The starting design is a helical minibinder of 94 residues, and it has no reliably modelled position on its target, a DUF2508 domain-containing protein from Paenibacillus. All structures and binding changes here are computer predictions, not laboratory observations.

Target sequence: MKLWKWEIGSKKERLQREAVEQDRLLLVEEIRKAHMEWEVAQRRFDYVVEKEQIDYAIFALEAAEKRFEMLLKQAKNLNISAKEVCAARSMEVSS

Starting binder sequence: SEEELFEAFVRRLRRGARLFRELLEFFADSGFKLSDEELEELIEKFVPYKVMVALFSAIFGMPEDEARELFAPAEKEYKKELEEIIKEYKEALQ

Each candidate makes one or more replacements in the baseline, the best design so far, and is compared with it. Residues belong to the binder unless marked as the target's.

What does F46Y do in the second helix?

Prediction: It stabilizes the complex and becomes the baseline. The binder now takes a defined position, with Y46 against target W38 and F68. Tyrosine keeps a ring suited to these aromatic neighbours, but the contacts do not show why adding a hydroxyl matters.

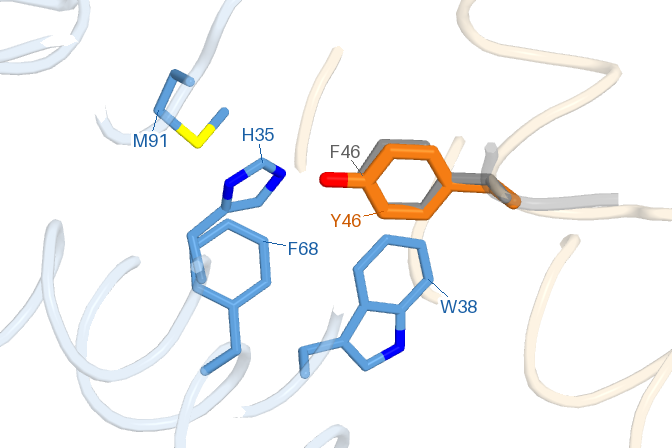
F46Y near target H35, W38 and F68, with the old side chain gray, the new one orange and target residues blue. In every panel, a dashed line is a polar contact in that particular model; the text counts only contacts that most of the models share.

How does A58R, in the third helix, fare?

Prediction: The candidate is expected to be a stronger binder, and R58 stays. Alanine makes no lasting contact, whereas arginine reaches a target loop and hydrogen-bonds to the backbone of its V48. That extra reach probably accounts for the gain.

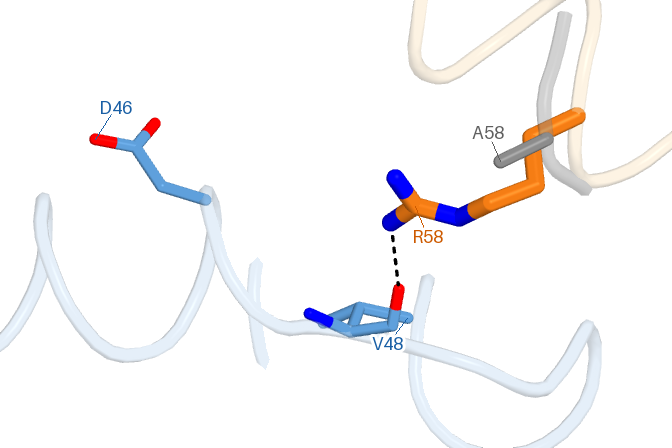
A58R with target D46 and V48.

What follows from S30N in the first helix?

Prediction: The replacement is very harmful and is dropped. S30 nestles against target S81 and A82, hydrogen-bonding to the latter's backbone. With asparagine, the binder has no dependable placement, suggesting that this spot has little room for a larger polar group.

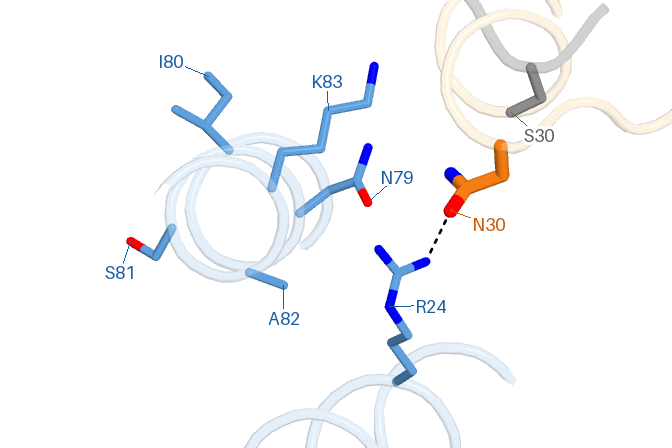
S30N among target I80, S81, A82 and K83.

And D29A, one position earlier?

Prediction: This one is helpful and joins the baseline. Aspartate only grazes target K76, while alanine rests against it, although F26 loses contact with target I80. Alanine may suit both the helix and the hydrocarbon stem of the lysine.

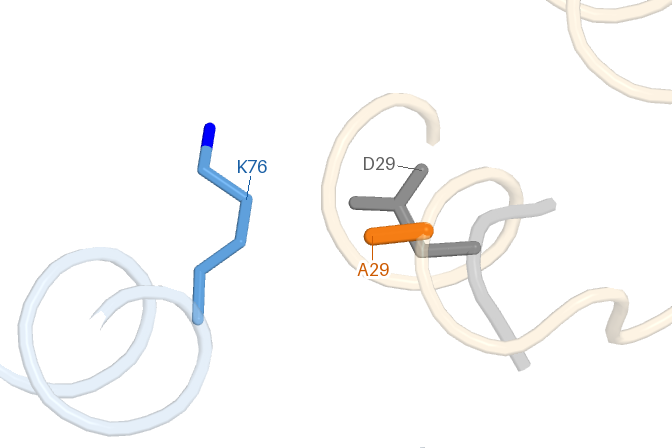
D29A beside target K76.

What happens with F32Y/L34V, in the loop after the first helix?

Prediction: Together they stabilize the complex, and both are kept. Y32 covers target A82, K83 and C86 just as phenylalanine does, and neither residue at 34 holds a contact. Elsewhere, K45 gains a backbone hydrogen bond with target Q42, and S30 loses its packing against target A82. Neither replacement can be credited separately.

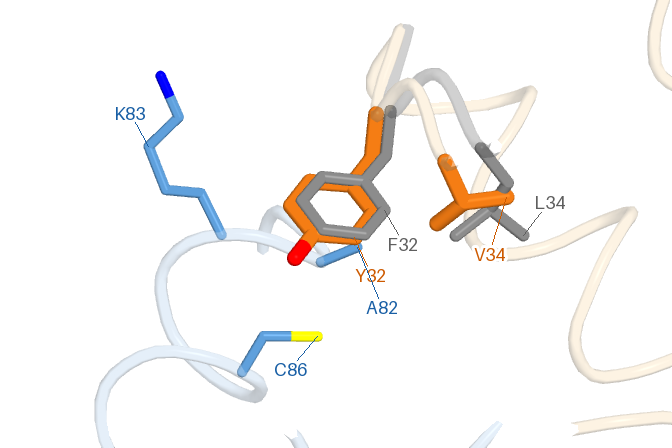
F32Y/L34V with target A82, K83 and C86.

How does R15H/L23F/K45L compare?

Prediction: A much weaker binder is expected, so the baseline stands. In the first helix, H15 trades a salt bridge to target E65 for a hydrogen bond, and F23 touches target F68 as well as L72. In the second, L45 still lies against target W38 but gives up the salt bridge to target E39 and the backbone bond to target Q42. Losing charge pairs on an acidic surface plausibly hurts, though the blame cannot be apportioned.

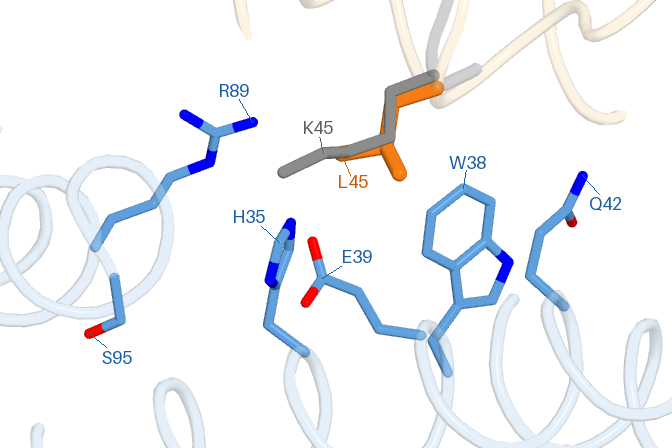
K45L near target W38, E39 and Q42.

What is the effect of L19F, midway along the first helix?

Prediction: It destabilizes the complex and is set aside. Both side chains contact target W38, E65, F68 and E69. Despite some gains elsewhere, R15 loses its salt bridge and R12 its contacts with target Q42 and F45. The bulkier ring may nudge the helix out of place.

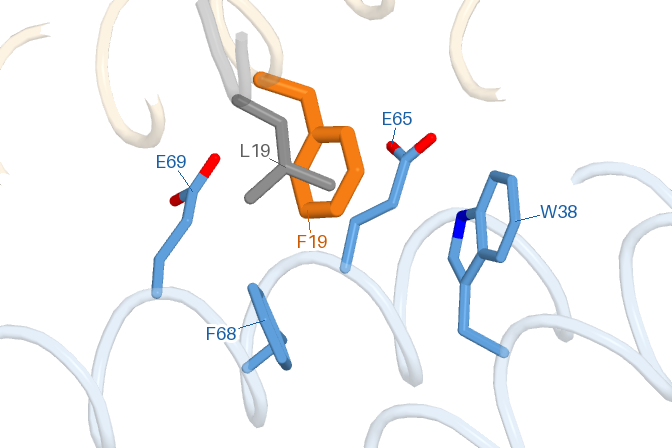
L19F among target W38, E65, F68 and E69.

What about R15H alone?

Prediction: It is harmful, and arginine remains. Histidine still touches target E62 but, being shorter and mostly uncharged, forms no salt bridge to target E65. A new bridge from R11 to target E62 apparently does not compensate. The drop is smaller than with R15H/L23F/K45L, so the other replacements there probably add to the damage.

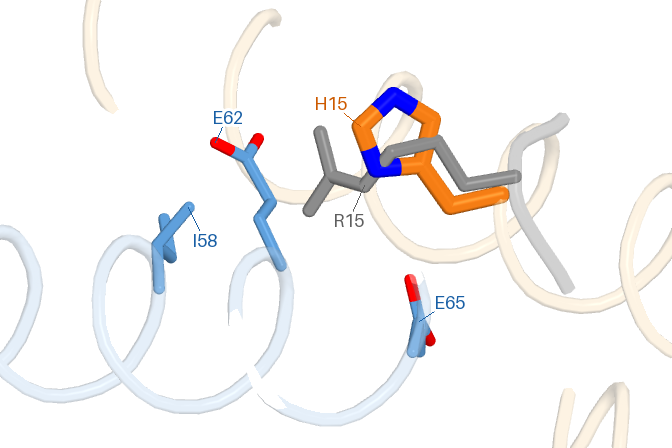
R15H with target I58, E62 and E65.

Where does F9L, early in the first helix, leave the design?

Prediction: The replacement is harmless but brings no gain, so F9 stays. Leucine keeps the contact with target F45 and loses that with target I54. A smaller hydrophobic group seems sufficient here.

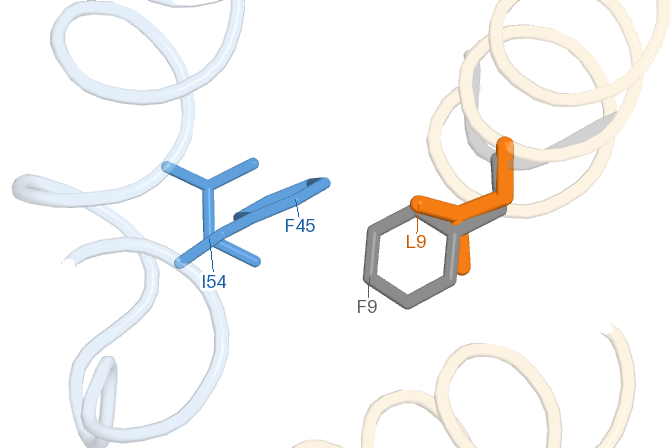
F9L beside target F45 and I54.

What comes of F26D/A29D in the first helix?

Prediction: The pair greatly destabilizes the complex and is discarded. F26 lies among target L72, A75, K76, S81, A82 and V85, and A29 touches target K76. With both aspartates, no reliable binding position emerges. Earlier designs dock with D29, so placing a charge in the largely nonpolar site of F26 is the likelier cause.

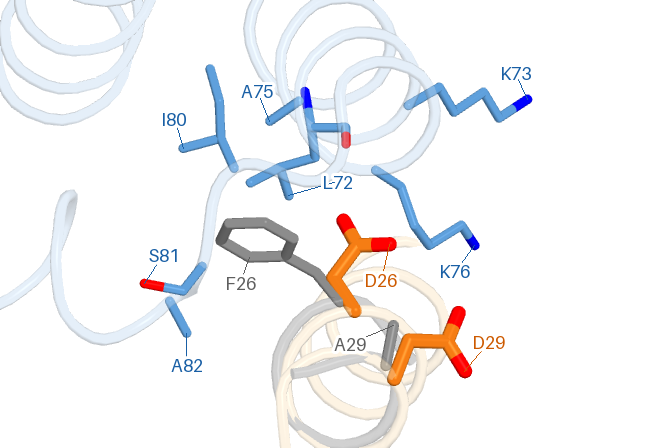
F26D/A29D, superimposed on the baseline's pose, near target L72, A75, K76 and A82.

How does L55V play out in the third helix?

Prediction: A stronger binder is expected, and it takes over as the baseline. Leucine contacts target F45, whereas valine contacts target D46. R58 adds a hydrogen bond to the backbone of target D46, although R12 loses a salt bridge to target E65. The shorter side chain may let this helix settle closer.

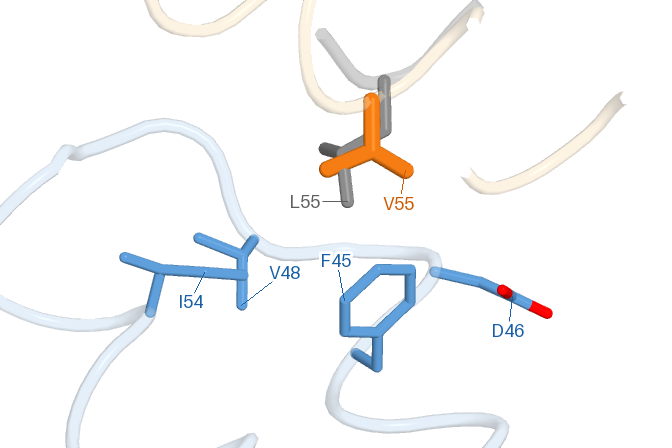
L55V with target F45, D46 and V48.

What does L23W/L42V do?

Prediction: The combination is very harmful and is not kept. W23 reaches target F68 in addition to L72, while V42, in the second helix, loses leucine's contact with target V93. R12 and E22 also lose contacts with target Q42 and L72, respectively. Tryptophan may crowd the interface, but its effect cannot be separated from valine's.

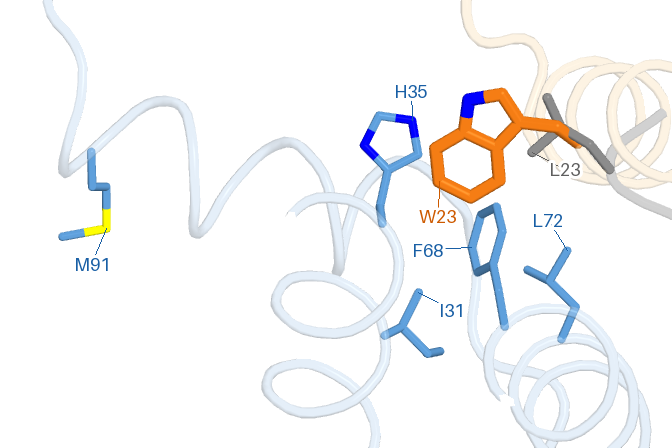
L23W near target H35, F68 and L72.

How does L19D fare?

Prediction: It strongly destabilizes the complex, so leucine stays. The packing against target W38, E65, F68 and E69 disappears, and aspartate puts a negative charge near target E65. Together with L19F, this suggests a site that needs a nonpolar side chain of moderate size.

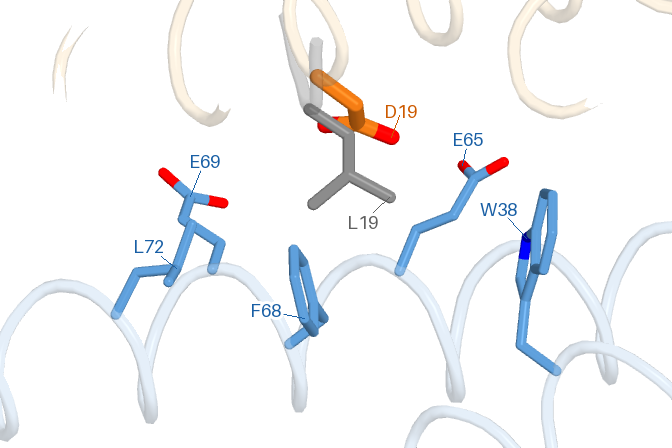
L19D among target W38, E65, F68 and E69.

What changes with E25D in the first helix?

Prediction: Binding is about the same, and the baseline keeps E25. Glutamate forms a salt bridge with target K76, which the shorter aspartate merely brushes. That bridge may be worth little, or a new contact between F27 and target M91 may offset its loss.

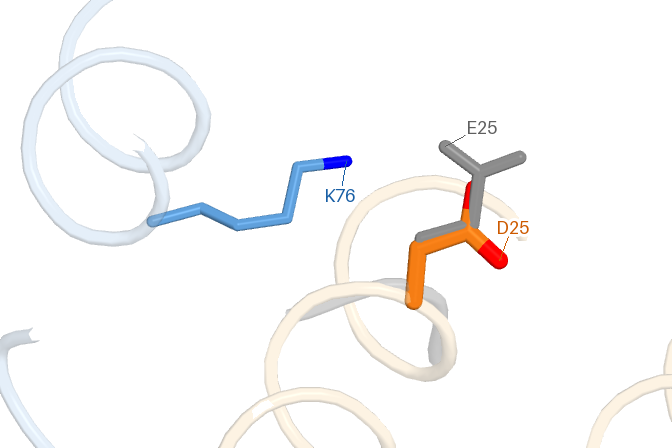
E25D beside target K76.

What is the result of F26R?

Prediction: This candidate is expected to be a far weaker binder and is rejected. The ring's broad contact, from target L72 through V85, is gone, and the binder no longer docks convincingly. This time position 26 changes alone, which supports its role as a hydrophobic anchor.

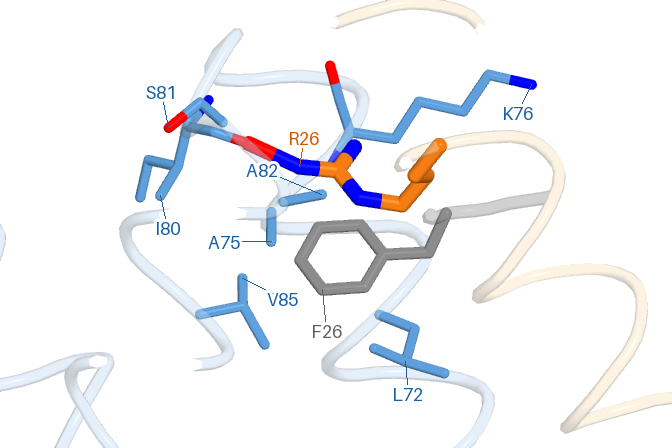
F26R among target L72, A75, K76, A82 and V85.

What happens with E22V/M52I/F60A?

Prediction: The set is helpful and enters the baseline. In the first helix, V22 keeps glutamate's packing against target E69, L72 and K73, shedding both a likely repulsion from target E69 and a salt bridge to target K76. In the third, I52 rests on target F45, which methionine hardly reaches, while A60 gives up the contact with target K51. R11 and R12 gain salt bridges to target E62 and E65, respectively, though several other contacts are lost. Charge relief and closer packing may both contribute, but no replacement is tested alone.

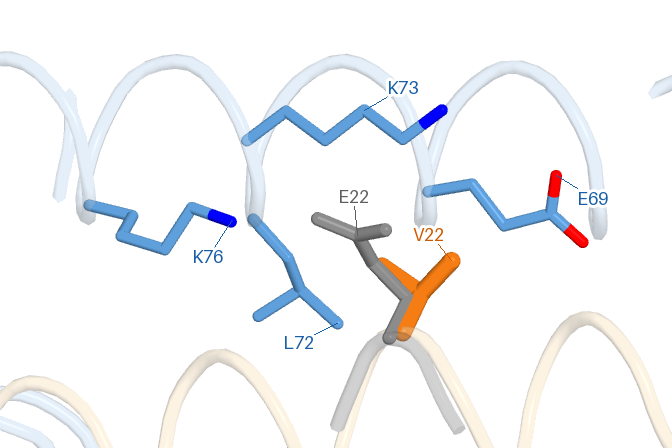
E22V with target E69, L72, K73 and K76.

The best design overall carries E22V/D29A/F32Y/L34V/F46Y/M52I/L55V/A58R/F60A. It has a confidently modelled interface and is predicted to bind far more strongly than the start.

Final binder sequence: SEEELFEAFVRRLRRGARLFRVLLEFFAASGYKVSDEELEELIEKYVPYKVIVAVFSRIAGMPEDEARELFAPAEKEYKKELEEIIKEYKEALQ

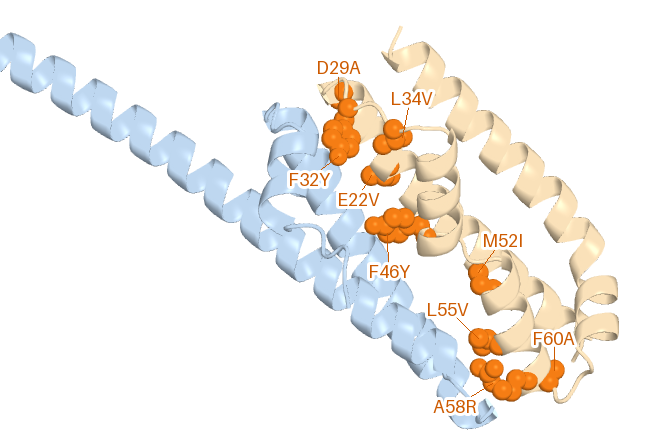
The final complex, with the target pale blue, the binder pale orange and side chains that differ from the start as orange spheres.

For this target, the predictions favor a first helix anchored by hydrophobic side chains: leucine at 19 against target W38 and F68, and phenylalanine at 26 between target L72 and V85. Small residues suit the helix's end, with alanine at 29 and serine at 30 bonding to the backbone of target A82. Arginines at 11, 12 and 18 pair with target E62, E65 and E69, and arginine is also preferred to histidine at 15.

On the other helices, they favor tyrosine at 46 beside target H35 and W38, valine at 55 by target F45 and D46, and arginine at 58 reaching the backbone of target D46 and V48. V22, Y32 and I52 also line the interface, with support only from combined replacements.

The predictions argue against charge at 19 or 26 and extra bulk at 19 or 30. Large rings at 23 deserve caution too, though they appear only alongside other replacements.